Let's begin with the starting design, a nanobody of 119 residues, and how it sits against its target, a WGR domain-containing protein from Campylobacter (our sequence may be just one domain). At the outset, the modelling cannot place the nanobody on the target with any confidence.

Here is the target: MSFIILHKTMQNHHIRYYSLELSATLFGEFIVKRTYGNVRFKSFTGQKINSFTNYKEAKQFFETMKNKKIRRGYNLPNHNI

And here is the starting nanobody: QVQLVESGGGLVQAGGSLRLSCAASGSISRLNIMGWYRQAPGKQRELVAAILNDVAAYYADSVKGRFTISRDNAKNTVYLQMNSLKPGDTAVYYCNLDEWTFSGRTDYWGQGTQVTVSS

Predicted complex (target, then binder):
Amino acid sequence: MSFIILHKTMQNHHIRYYSLELSATLFGEFIVKRTYGNVRFKSFTGQKINSFTNYKEAKQFFETMKNKKIRRGYNLPNHNI
Amino acid sequence: QVQLVESGGGLVQAGGSLRLSCAASGSISRLNIMGWYRQAPGKQRELVAAILNDVAAYYADSVKGRFTISRDNAKNTVYLQMNSLKPGDTAVYYCNLDEWTFSGRTDYWGQGTQVTVSS
């Protein structure tokens, strides 16, 4: 299963994060969960959950969303997680 | 359950340095933010610095360039290096852990460590 945290330092020096988690349910479904917010605040701004019946589709969605955020200036962590 | 234990506070003269440590016990989710808050007498608790994992750090304007937050993920320990201390930095410093799990979001606090900066 896959997990990554992306981050971006904004012009006002605030840091936003965008995490992606690919996991399997006990019922054989695959879930991509995206959680995002600002490091300064106690609450995340939002969360999105997408379900898939097949791992390949879930993984493709995961990579697509990750790459979209990277193209928008989000950075990978400096070390493996 | 997670417990946070702060250490490293004390009395120091203005211009001096201190290093705070906060060790987290127990299992922590992969999405978490650790940080330091401070509260001076008669004032509200304020965020000083926060770190997303060990790579992305936020600092309050009043401490930028003087304080550095860092984290050792292997020990689940966060550090605050405080340089060029001023009397205005005098406060109780609290460690904070904010994490997300399947059951929701959980917020943990240490009991605090006193930092006193004499003129």

Numbering runs sequentially along each chain, without an antibody scheme. Every structure and outcome I describe comes from computer prediction and evaluation of the interface, and nothing is measured. Mutations are always in the binder, and each variant is built on the running best and compared with it.

## Variant 1: N96Q/R105V

When N96Q/R105V is introduced, the predicted complex is weaker. These CDR3 mutations lengthen an amide and swap a positive charge for a small hydrophobic group. With no dependable placement before or after, contacts cannot tell us why.

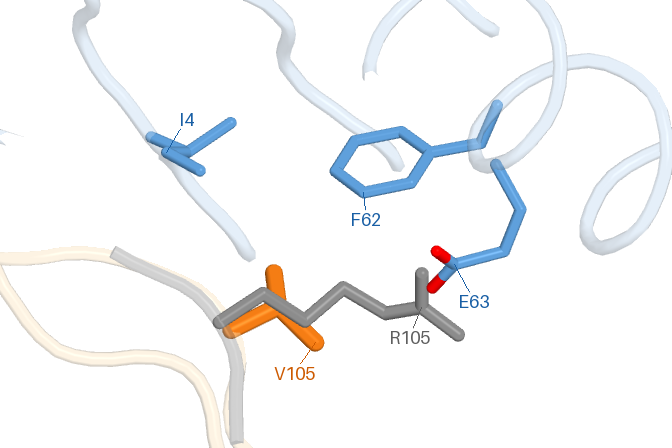
R105V near target Ile4, Phe62 and Glu63, with the old binder laid onto the new pose, the old side chain gray, the new orange and target residues blue. Here and below, any dashes link polar atoms that lie close in one sampled model; the text goes by what most predictions agree on, which may be fewer bonds.

## Variant 2: R30M/A56L

The computed outcome of R30M/A56L is a loss of engagement. CDR1 gives up a charge and CDR2 gains bulk. The added hydrophobic surface does not settle the binder anywhere, and we keep the starting design.

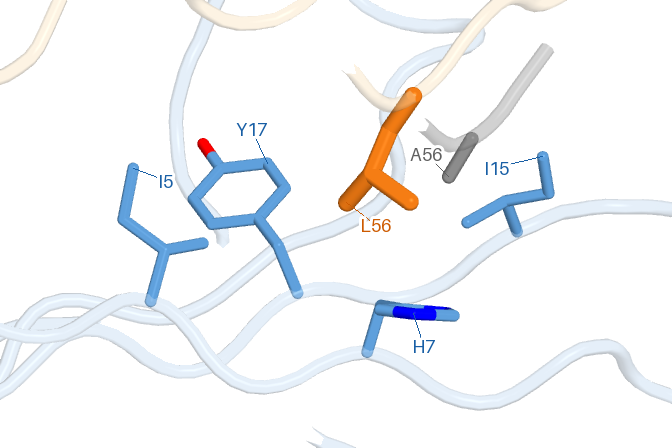
A56L with target Ile5, His7, Ile15 and Tyr17.

## Variant 3: N53S

The model says N53S leaves predicted binding about where it was. The smaller serine in CDR2 finds no lasting partner on the target, which fits that indifference. We stay with asparagine.

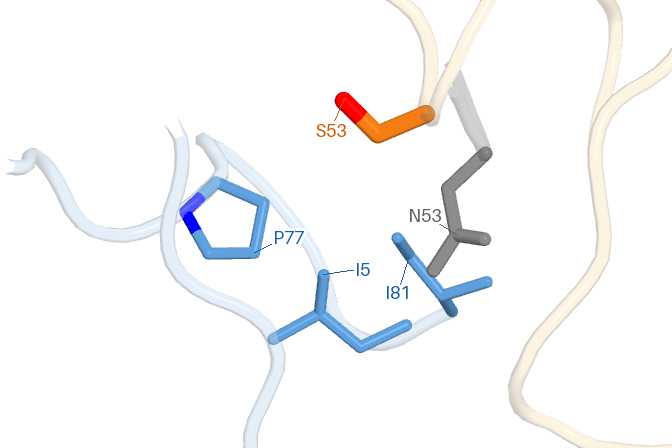
N53S with target Ile5, Pro77 and Ile81.

## Variant 4: L52M/D98N

For L52M/D98N, expected binding moves downward. A branched CDR2 side chain becomes a flexible one, and CDR3 loses a negative charge. The binder's position remains uncertain, so the structure offers no explanation.

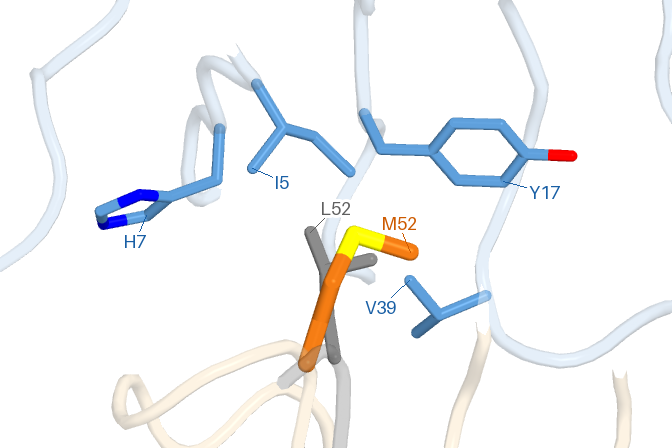
L52M with target Ile5, His7, Tyr17 and Val39.

## Variant 5: W100Y/R105Y

Here's what W100Y/R105Y does: it raises predicted affinity, and we now have a pose we can read. In CDR3, Tyr100 hydrogen-bonds to target Tyr17 and rests against target Ser43 and Phe44. Binder Tyr105 hydrogen-bonds to target Lys42 and lies along that lysine and Ser43.

Tyrosine offers a ring for packing and a hydroxyl for polar partners, which plausibly suits this mixed surface. Removing arginine may also ease repulsion near the lysine. The pair shares the credit and becomes the running best.

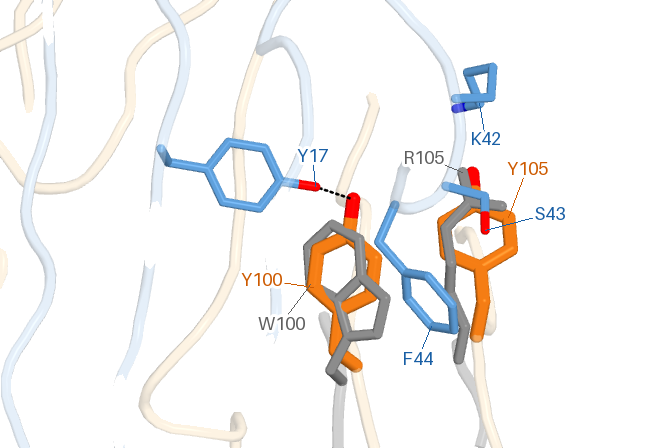
W100Y/R105Y with target Tyr17, Lys42, Ser43 and Phe44.

## Variant 6: L31D/F102Y

With L31D/F102Y, the modelled complex is far weaker, and the pose becomes unreliable. In the running best, CDR1 Leu31 nestles against the target's strands at Ile5, Tyr17, Ser19 and Thr35, while CDR3 Phe102 only grazes target Lys33. Burying a charge in the leucine's place is the likelier problem, though we cannot separate the mutations.

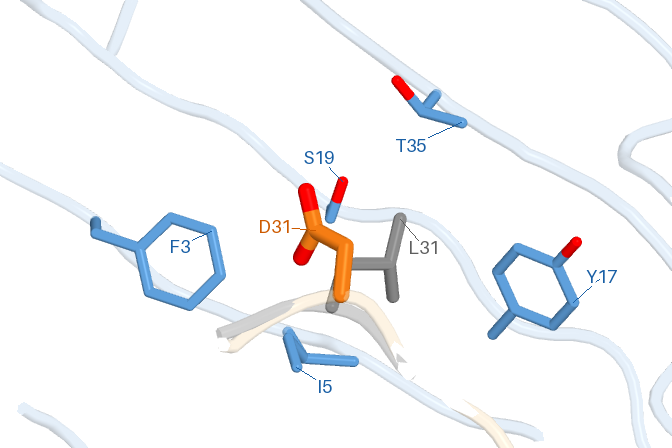
L31D laid onto the earlier pose, with target Phe3, Ile5, Tyr17, Ser19 and Thr35.

## Variant 7: L52I/Y100F

The predicted result of L52I/Y100F is a large loss, with no trustworthy placement left. Both mutations look conservative. But CDR2 Leu52 sits against target Ile5 and Tyr17, and isoleucine moves its branch point. Phenylalanine, meanwhile, lacks the hydroxyl that links binder Tyr100 to that same target tyrosine. Either could be responsible.

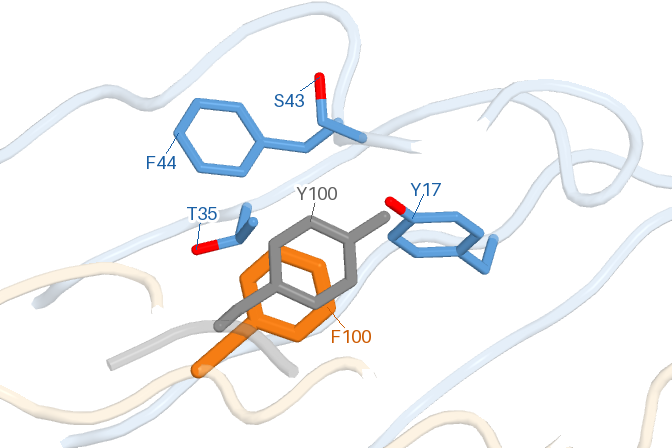
Y100F with target Tyr17, Thr35, Ser43 and Phe44.

## Variant 8: Y58F

According to the model, Y58F leaves the interface essentially intact. Either ring at this CDR2 position leans on target His14 and Arg40, so the hydroxyl seems dispensable in this design. The running best keeps its tyrosine.

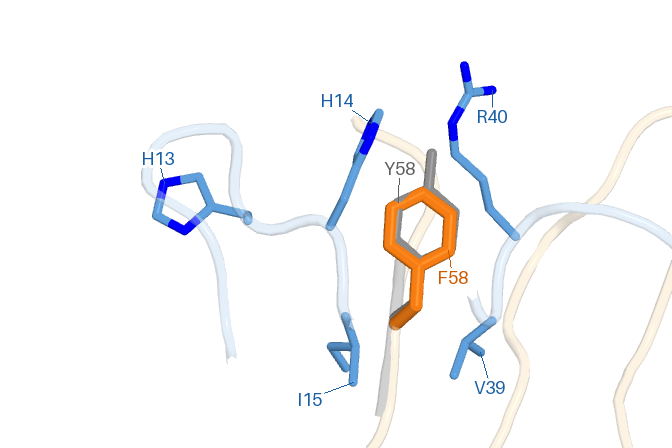
Y58F with target His13, His14, Ile15, Val39 and Arg40.

## Variant 9: L31F/N53D

With L31F/N53D, the direction of predicted binding is down, and the pose is again uncertain. Phenylalanine keeps binder position 31 hydrophobic but may be too bulky for the leucine's seat on the strands. CDR2 Asn53 only brushes target Ile5, and aspartate would bring a charge beside that nonpolar residue.

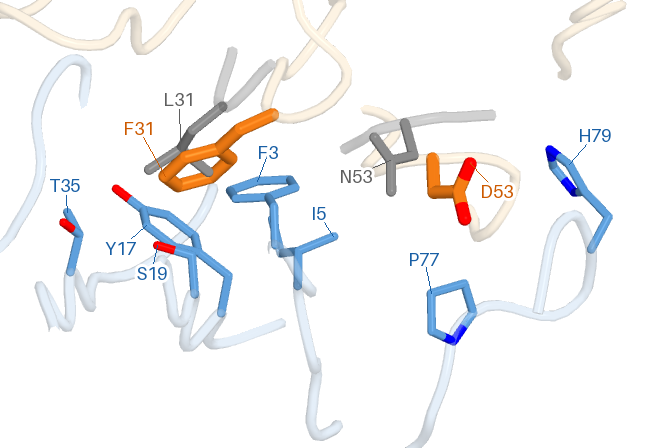
L31F/N53D with target Phe3, Ile5, Tyr17, Ser19, Thr35, Pro77 and His79.

## Variant 10: D98E

What does D98E do? It sharply lowers predicted affinity. CDR3 Asp98 lies against target Lys42 and forms a salt bridge with it, whereas the glutamate variant cannot be placed reliably. The charge is the same, so I infer that the extra methylene is poorly accommodated in this particular design.

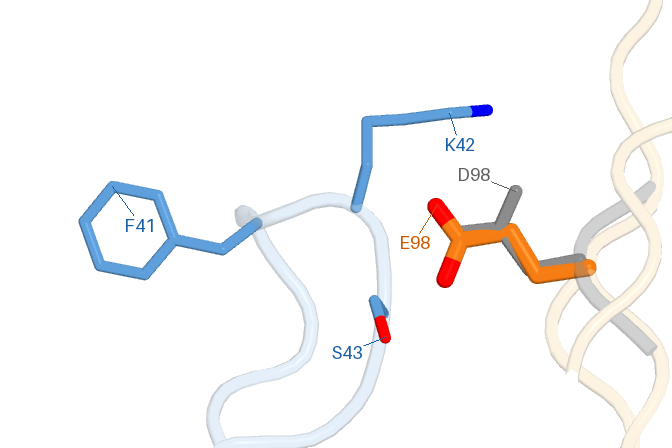
D98E laid onto the earlier pose, with target Phe41, Lys42 and Ser43.

## Variant 11: L31P/Y105M

When we introduce L31P/Y105M, the computed complex is weaker and has no clear arrangement. Proline shortens the side chain that meets the target's strands and constrains the CDR1 backbone. Methionine cannot reproduce Tyr105's hydrogen bond to target Lys42. Both are plausible costs.

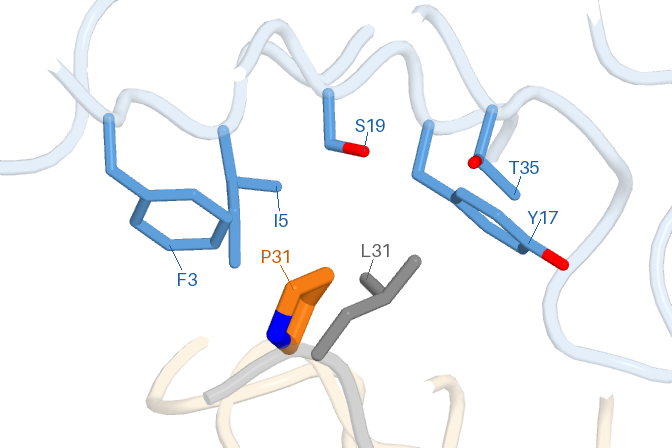
L31P laid onto the earlier pose, with target Phe3, Ile5, Tyr17, Ser19 and Thr35.

## Variant 12: V55I

The outcome of V55I is an improvement in predicted engagement. In CDR2, valine just reaches target His7, while isoleucine settles against Ile5, His7 and Pro77. The added carbon seems to fill a largely nonpolar space between strand and loop. Nearby, binder Asn53 closes on target Ile5, and binder Ala56 leaves target His7. This single mutation gives us a new running best.

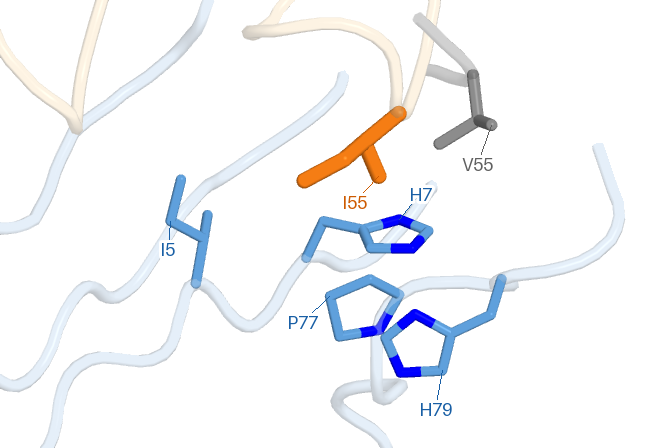
V55I with target Ile5, His7, Pro77 and His79.

## Variant 13: I33L/D98E

The model has I33L/D98E greatly weakening the interface. CDR1 Ile33 touches target Tyr17 and Val39, but leucine keeps only Val39. Binder Glu98 retains the packing and salt bridge with target Lys42 and adds a hydrogen bond to the Ser43 backbone.

Elsewhere, binder Tyr105 and Asp107 stop packing against that lysine, and binder Tyr58 leaves target His14. A new hydrogen bond, then, need not mean a better interface.

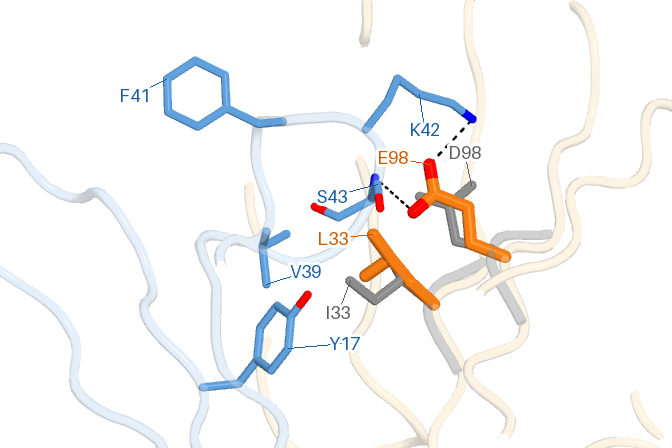
I33L/D98E with target Tyr17, Val39, Phe41, Lys42 and Ser43.

## Variant 14: I55Q/Y105N

For I55Q/Y105N, expected binding heads steeply downward, and we lose a credible pose. Glutamine puts a polar amide where Ile55 meets target Ile5, His7 and Pro77. Asparagine removes the ring that by now spans target Lys42, Ser43 and Phe44. Probably neither amide replaces the lost packing.

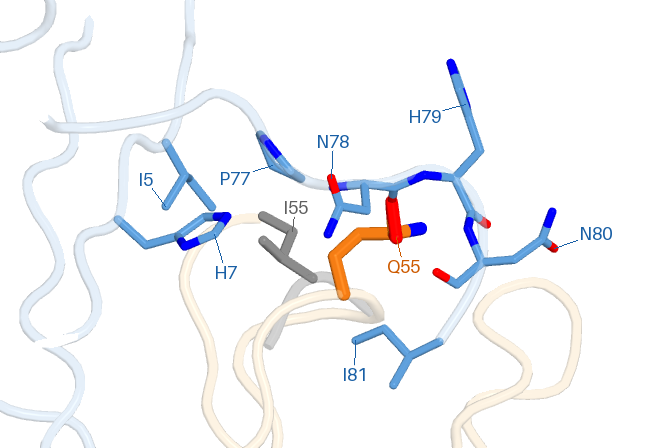
I55Q with target Ile5, His7 and Pro77 through Ile81.

## Variant 15: N53V/T101G

Here's the effect of N53V/T101G: predicted affinity rises. Binder position 53 trades asparagine's contact with target Ile5 for valine's with Ile81, a natural hydrophobic pairing. Binder Ile55 also reaches Ile81, and Ala56 returns to target His7.

In CDR3, Thr101's backbone hydrogen bond to target Lys33 dwindles to a light touch with glycine. Better CDR2 packing may outweigh that, or glycine's flexibility may help. We carry both forward.

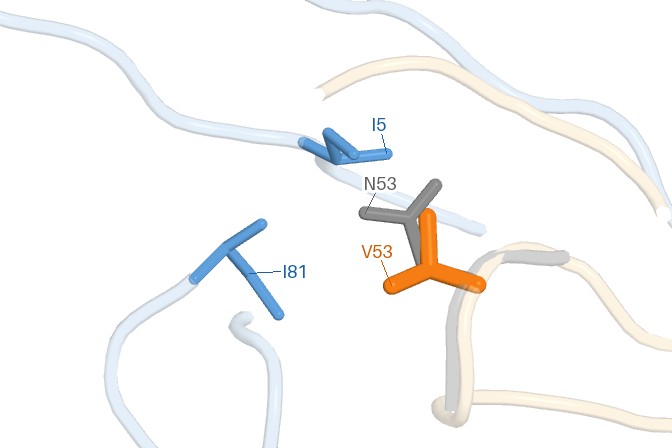
N53V with target Ile5 and Ile81.

## Variant 16: D98E/T106S

Once D98E/T106S is introduced, the predicted complex is tighter. Binder Glu98 stays against target Lys42 and hydrogen-bonds to the Ser43 backbone, but lacks aspartate's salt bridge. Neither threonine nor serine at CDR3 position 106 holds a contact. Binder Tyr58 gains a hydrogen bond to target Arg40, while binder Ala56 leaves His7, and Tyr105 and Asp107 lose their packing against Lys42.

Remember that D98E fared badly twice. Perhaps Ser106 or the recently added Gly101 lets the loop accommodate it, but the contacts do not settle this. The pair joins the running best.

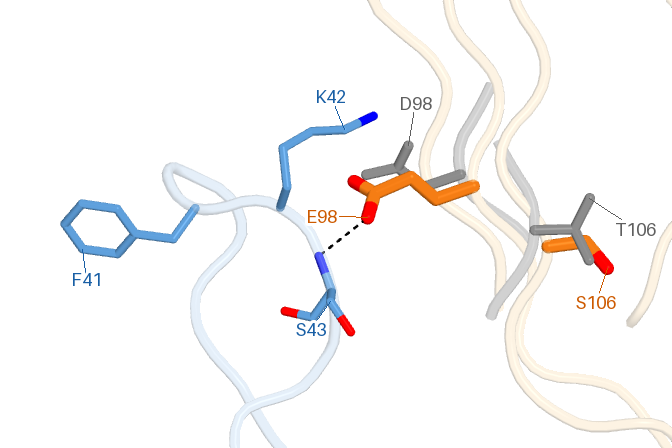
D98E/T106S with target Phe41, Lys42 and Ser43.

## Variant 17: R30K/D54N

The modelled outcome of R30K/D54N is a loss. In CDR1, lysine keeps Arg30's contact with target Phe3 but drops its salt bridge to Glu21. In CDR2, asparagine gives up Asp54's hydrogen bond and packing with target His79, and binder Val53 and Ile55 slip off target Ile81. A new hydrogen bond from binder Tyr100 to the target's Phe44 backbone apparently cannot compensate.

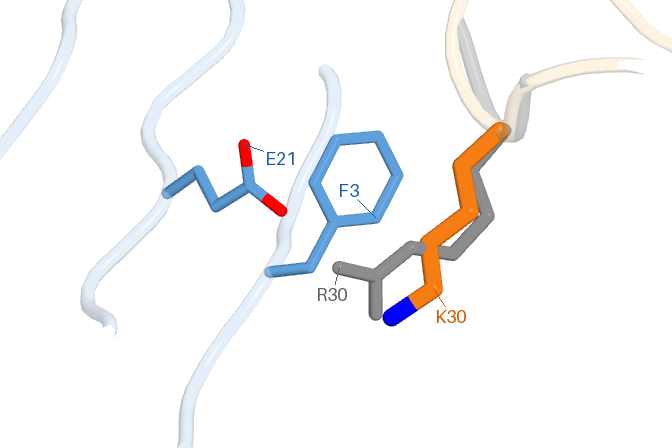
R30K with target Phe3 and Glu21.

## Variant 18: A57L/Y105Q

The model says A57L/Y105Q severely weakens the interface, leaving the placement in doubt. CDR2 Ala57 only skims target Ile15, and leucine might crowd that spot. Glutamine takes away the ring that Tyr105 lays against target Ser43 and Phe44. Either could explain the drop.

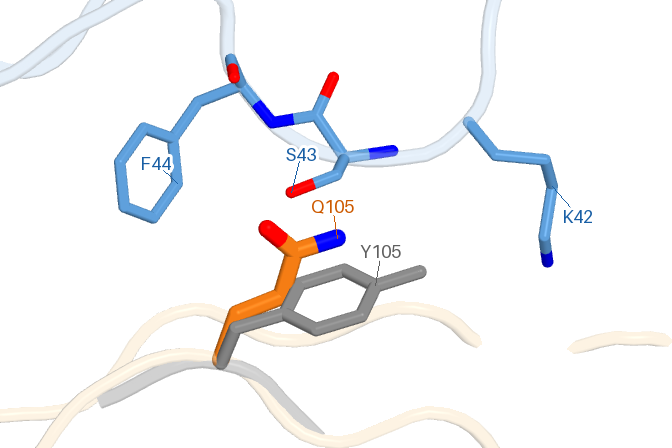
Y105Q laid onto the earlier pose, with target Lys42, Ser43 and Phe44.

## What this target wants

The overall best is variant 16, carrying N53V/V55I/D98E/W100Y/T101G/R105Y/T106S. It has a confidently modelled interface and is predicted to bind far better than the start.

Here is its sequence: QVQLVESGGGLVQAGGSLRLSCAASGSISRLNIMGWYRQAPGKQRELVAAILVDIAAYYADSVKGRFTISRDNAKNTVYLQMNSLKPGDTAVYYCNLEEYGFSGYSDYWGQGTQVTVSS

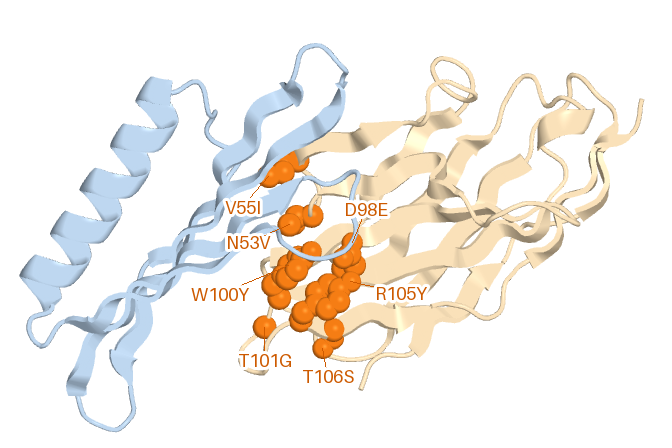
The whole final complex, with the target pale blue, the binder pale orange and side chains that differ from the start as orange spheres.

So what do the predictions favor? First, closely fitted aliphatic side chains over the target's strands. Binder Leu31, Ile33 and Leu52 converge on target Tyr17, with the leucines also covering Ile5. Binder Ile55 extends this patch to His7 and Pro77 and joins Val53 against Ile81.

Second, they favor tyrosines at binder positions 100 and 105, lying against target Ser43 and Phe44, with Tyr100 hydrogen-bonded to Tyr17. Binder position 58 suits an aromatic ring against target His14 and Arg40, and its hydroxyl bonds to that arginine in the final design.

Third, they favor complementary polar partners. Target Lys42 takes a salt bridge from binder Asp107 and a hydrogen bond from Asn96, with Glu98 and framework Tyr37 alongside. Binder Arg30 pairs with target Glu21, and binder Asp54 with target His79.

The predictions argue against charge, extra bulk or proline at binder position 31, an amide at 55, and losing the ring at 105, although each was tested alongside another mutation. And they advise caution with conservative swaps: at position 98, the choice between aspartate and glutamate appears to depend on the rest of the binder.